# Side-chain swaps in a minibinder against a Blautia nucleotidyltransferase family protein

The target is a nucleotidyltransferase family protein from Blautia.

Target sequence: MKTGLIMLAAGNSRRFGSNKLLHEIEGKPMYLHVLEQLLKVQKQTENCKLAVVTQYPEIKKTAERYGAEVYLNPAPERGIASSLVMGLEASKETDCCLFAVADQPWLKAETVLKLLDIYRNSEKGIAAVKKNDMIGNPCVFSSRYYPELLHLTGDKGGKKILKQHPEDVVFCEVTEAKELLDVDVPF

Starting binder sequence: MRRLTAEEKEDLKVEFLKLLARHYMRENGVSEVYIVRARNDDDDDDAIFLGFSPSELSDADFESNRRLYRLFLQADEETIDRLLRAARAL

Backbone model:
Amino acid sequence: MKTGLIMLAAGNSRRFGSNKLLHEIEGKPMYLHVLEQLLKVQKQTENCKLAVVTQYPEIKKTAERYGAEVYLNPAPERGIASSLVMGLEASKETDCCLFAVADQPWLKAETVLKLLDIYRNSEKGIAAVKKNDMIGNPCVFSSRYYPELLHLTGDKGGKKILKQHPEDVVFCEVTEAKELLDVDVPF
Amino acid sequence: MRRLTAEEKEDLKVEFLKLLARHYMRENGVSEVYIVRARNDDDDDDAIFLGFSPSELSDADFESNRRLYRLFLQADEETIDRLLRAARAL
Repeated sequence: MKTGLIMLAAGNSRRFGSNKLLHEIEGKPMYLHVLEQLLKVQKQTENCKLAVVTQYPEIKKTAERYGAEVYLNPAPERGIASSLVMGLEASKETDCCLFAVADQPWLKAETVLKLLDIYRNSEKGIAAVKKNDMIGNPCVFSSRYYPELLHLTGDKGGKKILKQHPEDVVFCEVTEAKELLDVDVPF
Repeated sequence: MRRLTAEEKEDLKVEFLKLLARHYMRENGVSEVYIVRARNDDDDDDAIFLGFSPSELSDADFESNRRLYRLFLQADEETIDRLLRAARAL
């Protein structure tokens, strides 16, 4: 089974004046927290590739140094779907893909590995993390969903597909809500 | 004139969050706090985390911050103005 990890690192920073993904949290840039966890996942997962989609040259340089394949999205303002589609187009040869976002600095590799394990041990085509009623990233999609994912537009993400196929979803419950939280740049 | 655009509401939300963060920093003697949210594609579920470490946010505090933030988002312009004035006085 070939697995594609896709990190979406083209987040909107206009609200707080700078690229939030470069802001340091506990001594490390926000995006790098997530990238390092996904690299651990890749190391522990057979036949697994890691793709990073970003608009930022600094993130590209660092991710390539760490051995990730990087894809530049020159127009991320067209919405979340444009980055998701770009990452998926680069990963079409996989049997499943996982979408992660770069602004979740407390996400743990153990959670991602557990999510992949739950996906693989189920007959479901979609797996997602949740805490109680809060469904978050990352999400895993079988390649049979790639046509639907590739047609996403605007600010629609993979959760649109998940909600259209509720009978084909399995969930991985996280112990701490903080793993699902996106960070806006601090004051 | 009374109607706020989506962009104007977002700007006031950011100002309100910054005022709360400044108050929290003073009350707790810290130099940095994180503003966080729970992402949801279909529902605009935002949560406010006003802390300098995620280890300090309990599930109960998380839910309380979500309720406060939702009240701000649902408030009319007069109520938003009162909330901003109150936050500035902290």

Nothing here is measured in an experiment: all structures and effects on binding are computational predictions.

## 1. D42E

The starting design is the first template, the sequence on which swaps are made. It has no reliable placement on the target, so its loop residue D42 has no assignable partners. With D42E, the modelled interface is essentially unchanged. The longer acid only grazes target K163, apparently too little to anchor the binder, and D42 stays.

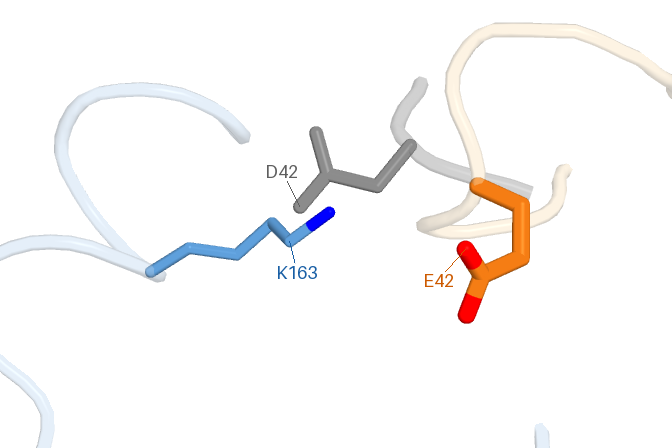
D42E near target K163, with the old side chain gray, the new one orange and target residues blue. Dashes in these pictures mark polar contacts in a single prediction; a bond that most other predictions lack is treated as absent in the text.

## 2. V14Q/K18R

These swaps alter the binder's first helix, where neither V14 nor K18 has dependable contacts in the template. The modelled interface neither improves nor deteriorates. The variant also lacks a settled position on the target, so it says little about the chemistry at either site. Neither swap is kept.

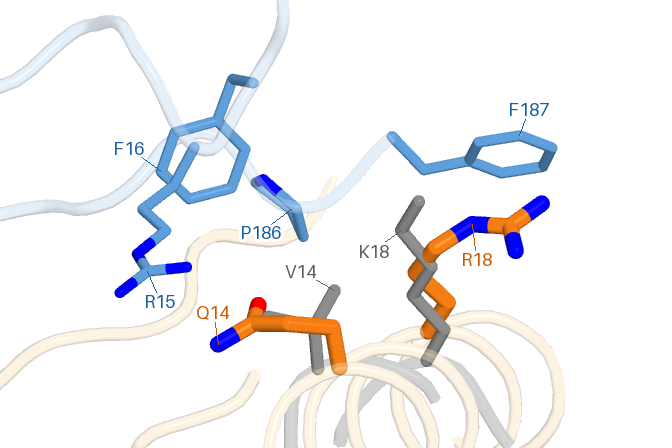
V14Q/K18R with target R15, F16, P186 and F187.

## 3. R39P

Proline replaces binder R39, a loop residue just after the first strand whose partners are likewise undefined. The modelled interface improves, and this variant becomes the template.

P39 rests against target I135, G136 and L180. A compact nonpolar ring plausibly suits this patch better than a long, charged arginine. Proline also restricts the backbone, which may help hold the loop in a shape that fits the target.

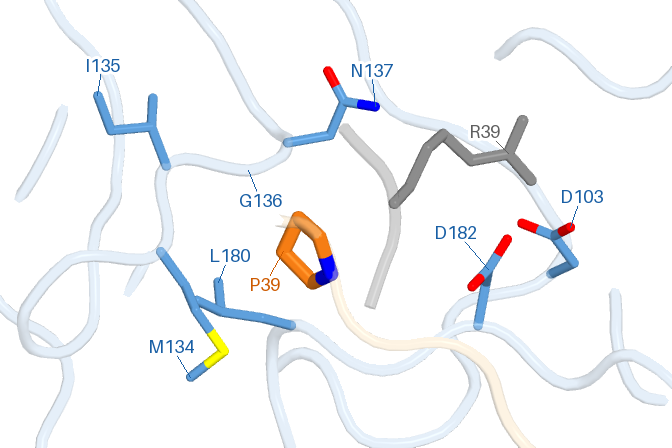
R39P among target D103, M134, I135, G136, N137, L180 and D182.

## 4. R3E/L57I

Binder R3 and L57 both lie in loops, and neither touches the target consistently. Reversing the charge of one and moving the side-chain branch of the other leaves the modelled interface about level. E3 still has no regular partner, I57 just brushes target L181, and binder D11 loses its salt bridge to target R15. The template does not change.

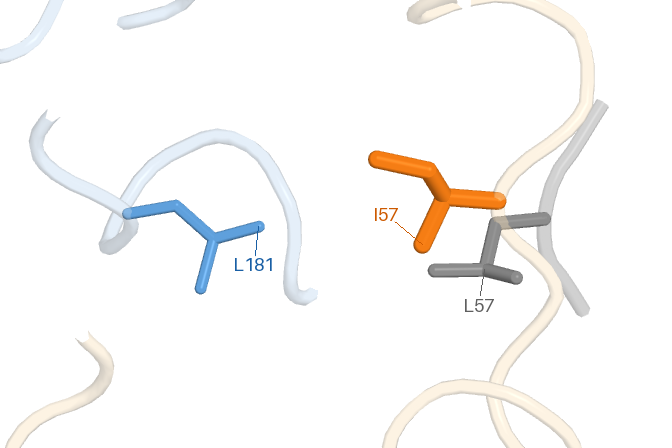
L57I beside target L181.

## 5. K18R

K18R is now made alone, on a template in which this first-helix lysine lies against target F187. There is no appreciable change in the modelled interface. R18 keeps the F187 contact and adds a hydrogen bond to the backbone of target R15. Either long, basic side chain seems able to serve here, and K18 remains.

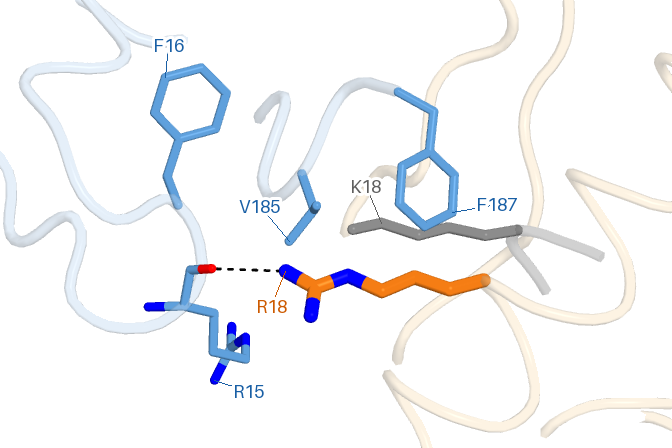
K18R with target R15, F16, V185 and F187.

## 6. D41P/L57I

Binder loop residue D41 holds its negative charge near target D133, while its backbone hydrogen-bonds to target K163. Binder L57 has no lasting contact. Swapping both improves the modelled interface, and the pair is carried forward.

P41 now sits against target D133, and I57 against target L181. Binder K18 gains a hydrogen bond to the backbone of target R15 and contact with target V185, while binder D44 forms a salt bridge with target K163. Relief of acid-to-acid repulsion and a stiffer loop are plausible reasons. L57I made little difference alongside R3E, which hints at a role for P41, but neither swap is tested alone.

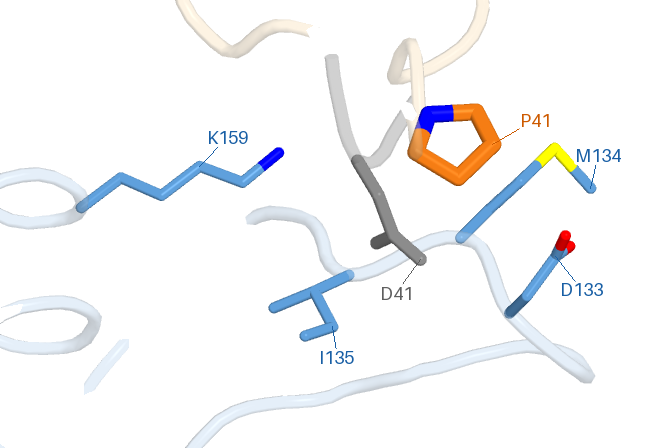
D41P with target D133, M134, I135 and K159.

## 7. R22E

This swap reverses the charge of binder R22, which leans on target F187 from the first helix. The modelled interface holds roughly steady. E22 scarcely reaches F187, and binder R37 stops packing against target D182, so these contacts appear to matter little here. The template keeps R22.

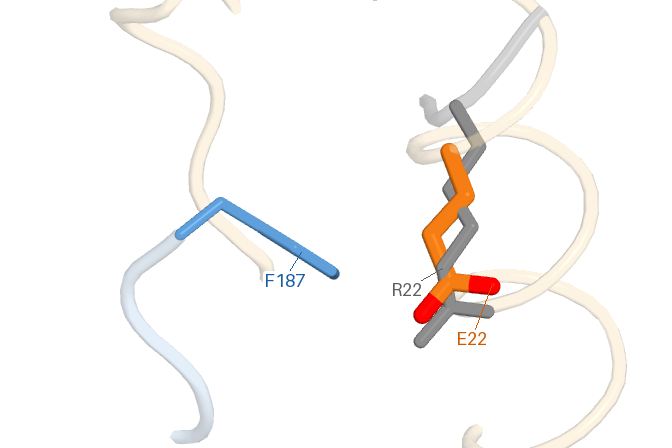
R22E next to target F187.

## 8. N40R/F49R

Binder loop residue N40 makes only glancing contact with target K159, while F49, in the second strand, lies against target R15 and D184. With arginine at both positions, the modelled interface deteriorates, and the variant is dropped.

The backbone of R40 hydrogen-bonds to target K159, but R49 finds no stable partner. Binder D11 loses its salt bridge to target R14, and binder K18 and I35 come away from target V185 and F187, respectively. Replacing an aromatic ring with a positive charge beside target R15 could unsettle this region, although the two swaps cannot be judged separately.

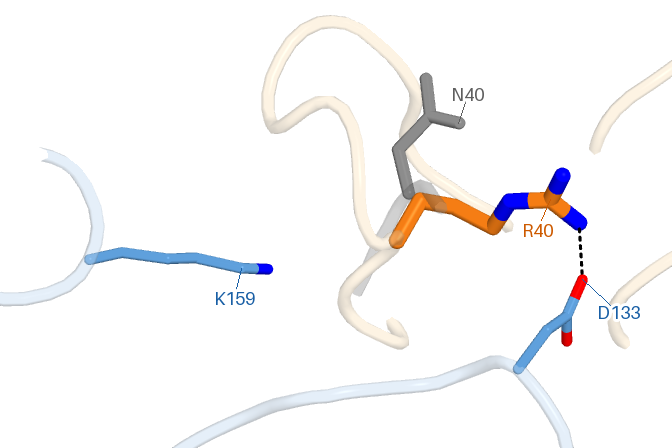
N40R with target D133 and K159.

## 9. P41W

Tryptophan takes the place of binder P41, the loop proline resting on target D133. The modelled interface deteriorates, so P41 stays.

W41 reaches target I135, L162 and K163, and its backbone hydrogen-bonds to K163. The backbone of binder D43 gains a hydrogen bond to target K159, while binder K18 loses its bond to target R15. The added contacts do not explain the decline. Proline's hold on the loop shape may be worth more than the surface a bulky ring can cover.

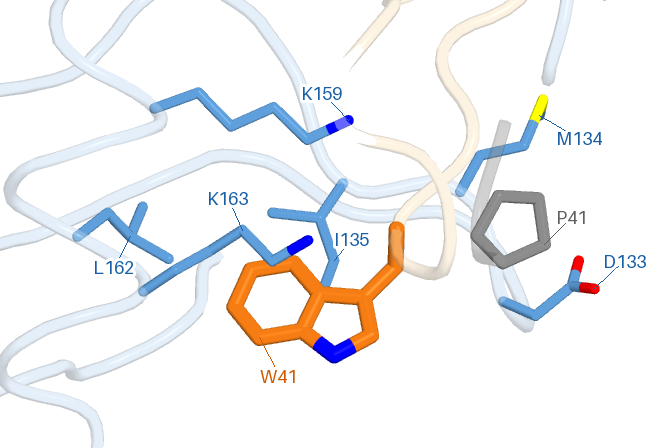
P41W among target D133, M134, I135, K159, L162 and K163.

## 10. F62I

In the binder's second helix, F62 sits on target M134, A177 and L181. Changing it to isoleucine improves the modelled interface, and I62 joins the template.

I62 retains those partners and adds target K178. Nearby, binder D59 gains a hydrogen bond to the backbone of target A177. Binder Y34 takes over from V36 in contacting target V183, and a salt bridge from binder D43 to target K159 replaces that from binder D44 to target K163. The smaller, branched side chain probably lets the helix settle more snugly on this largely nonpolar patch.

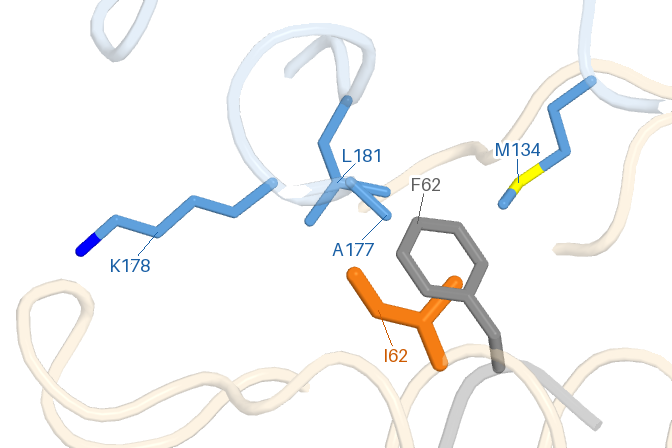
F62I with target M134, A177, K178 and L181.

## 11. E56D

Binder E56 is a loop residue with no persistent target contact. Shortening it to aspartate has no real effect on the modelled interface. D56 is equally unengaged and carries the same charge, which likely explains the indifference. The swap is not adopted.

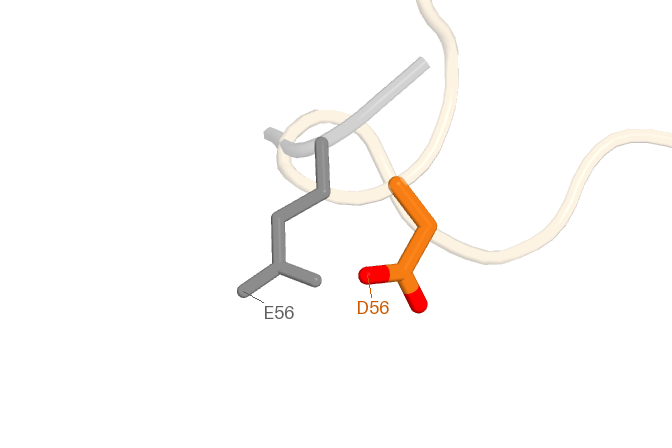
E56D, with no target residue near enough to be drawn.

## 12. N40G

This swap removes the side chain of binder N40, whose backbone hydrogen-bonds to target K159 in the current template. The result is an improved modelled interface, and G40 is kept.

The K159 bond survives, and G40 adds a main-chain hydrogen bond with the backbone of target I135. Binder P39 regains contact with target G136, though binder D43 gives up its salt bridge to K159. Glycine allows backbone angles that other residues disfavor, and between two prolines that freedom may bring the loop into register with the target.

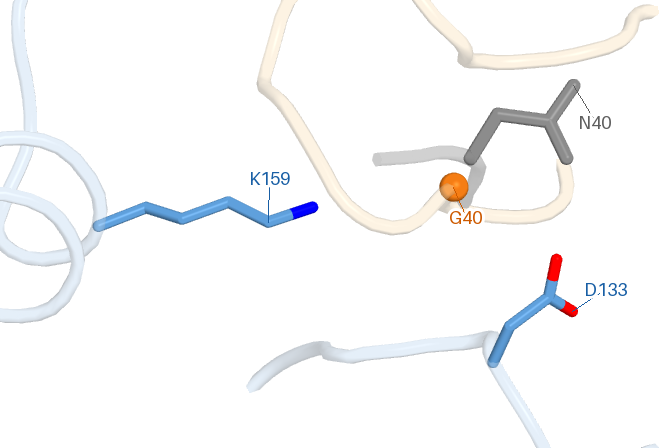
N40G with target D133 and K159.

## 13. D43E/D59R

Binder loop residue D43 lies against target K159. Binder D59, in the second helix, forms a salt bridge with target K131 and a hydrogen bond to the backbone of target A177. When both are swapped, the modelled interface deteriorates sharply, and the template stands.

E43 only skims target K159, and R59 trades both interactions for a faint touch on target N132. Binder V14 and K18 pick up target F16, while binder K18 and I35 lose their packing on target V185 and F187. Binder R37 is no longer close to the like charge of target R15, but this does not compensate. Charge reversal beside target K131 is the likelier cause, though E43 may contribute.

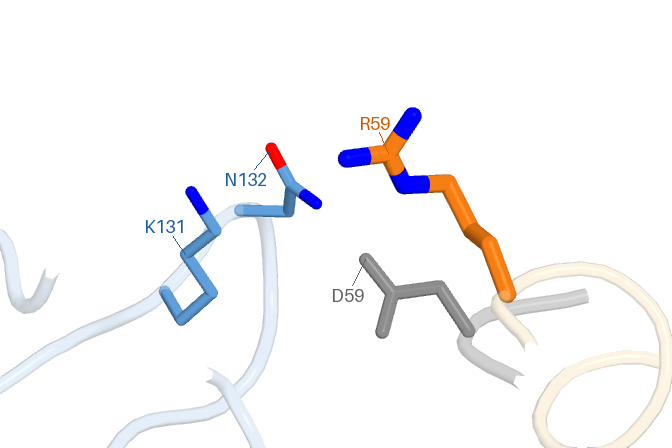
D59R near target K131 and N132, with the old binder superimposed on the new pose.

## 14. E15I

Isoleucine replaces binder E15, a first-helix residue without a regular partner on the target. A large deterioration of the modelled interface follows, and E15 is retained.

I15 makes no consistent contact either. Elsewhere, binder K18 loses target V185 and binder Y34 loses target W106, while binder F49 gains target L181. Local contacts do not account for the result. One possibility is that a nonpolar, beta-branched residue disturbs the helix or its seating within the binder.

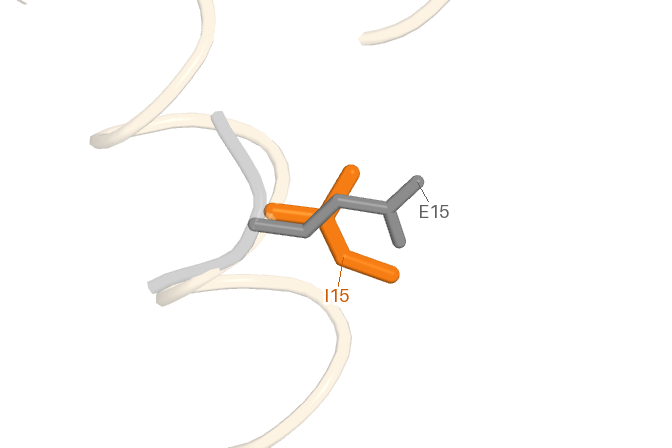
E15I, with no target residue within drawing range.

## 15. A38R/I62M

Binder A38, at the end of the first strand, lightly touches target M134 and L181. Binder I62 covers those same residues along with target A177 and K178. The double swap makes the modelled interface deteriorate severely, and it is discarded.

R38 forms a salt bridge with target D133 and presses on M134 and L181, but M62 is left with a marginal contact to A177. Binder D59 also loses its salt bridge to target K131. Arginine may crowd the second helix off its patch, or flexible methionine may fit less well than isoleucine; this variant cannot distinguish the two.

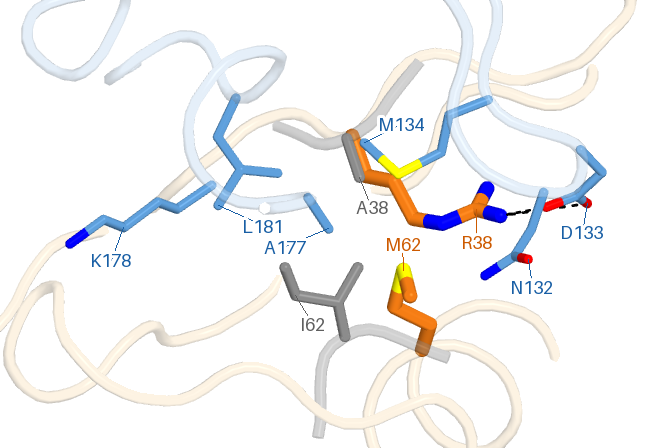
A38R/I62M with target N132, D133, M134, A177, K178 and L181.

## 16. D11E/D43P

Binder D11, in the first helix, forms salt bridges with target R14 and R15, and binder loop residue D43 rests on target K159. With D11E/D43P the modelled interface improves, and both swaps enter the template.

E11 and P43 keep the same partners. The new contacts arise at binder E32, which meets target I25 and hydrogen-bonds to the backbone of target E26. A longer acid may reach the arginines more comfortably, and proline may steady the loop, but neither effect is isolated.

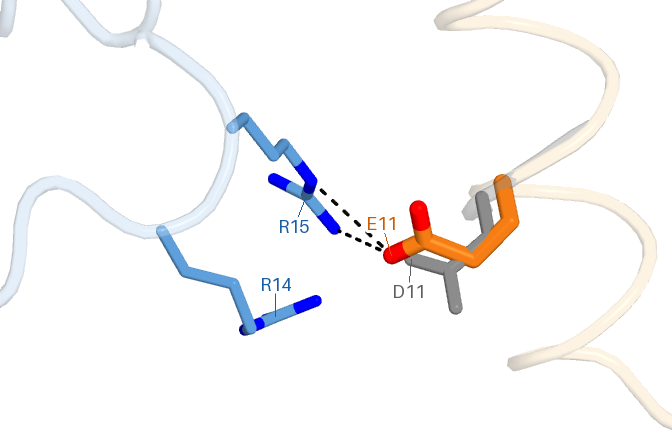
D11E with target R14 and R15.

## The best design

Variant 16 is the best overall, carrying D11E/R39P/N40G/D41P/D43P/L57I/F62I. Its modelled interface is greatly improved over the start and is predicted with confidence.

Final binder sequence: MRRLTAEEKEELKVEFLKLLARHYMRENGVSEVYIVRAPGPDPDDDAIFLGFSPSEISDADIESNRRLYRLFLQADEETIDRLLRAARAL

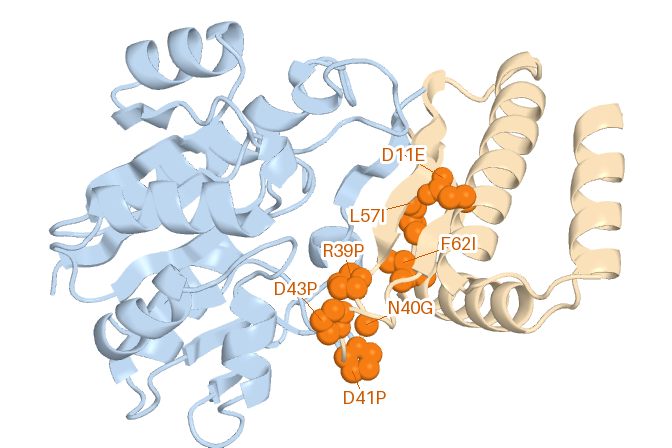
The whole final complex, with the target pale blue, the binder pale orange and side chains that differ from the start as orange spheres.

## What this target wants from a binder

The predictions favor a binder strand that pairs with the target's C-terminal stretch. Binder V33, I35 and R37 make backbone hydrogen bonds along target D182, D184, V185 and F187, while hydrophobic binder side chains at 34 and 36 cover target W106.

In the following loop, backbone shape appears to count for more than bulk. The favored binder has proline at 39 against target M134, I135, G136 and L180, glycine at 40 to meet the backbone of target I135, and prolines at 41 and 43. Isoleucine is preferred at binder 62, where it shares target L181 with binder I57.

Binder acids are favored opposite the target's basic residues: E10 and E11 at the target R14 and R15 patch, D42 at target K163, and D59 at target K131. Binder 18 accepts lysine or arginine against target F187.

The predictions argue against tryptophan at binder 41 and isoleucine at binder 15, even though the latter has no steady contact. They also disfavor the variants with arginine at binder 38, 40, 49 or 59, each tested only within a double swap. Extra contacts alone do not ensure better predicted binding, especially when established ones are lost elsewhere.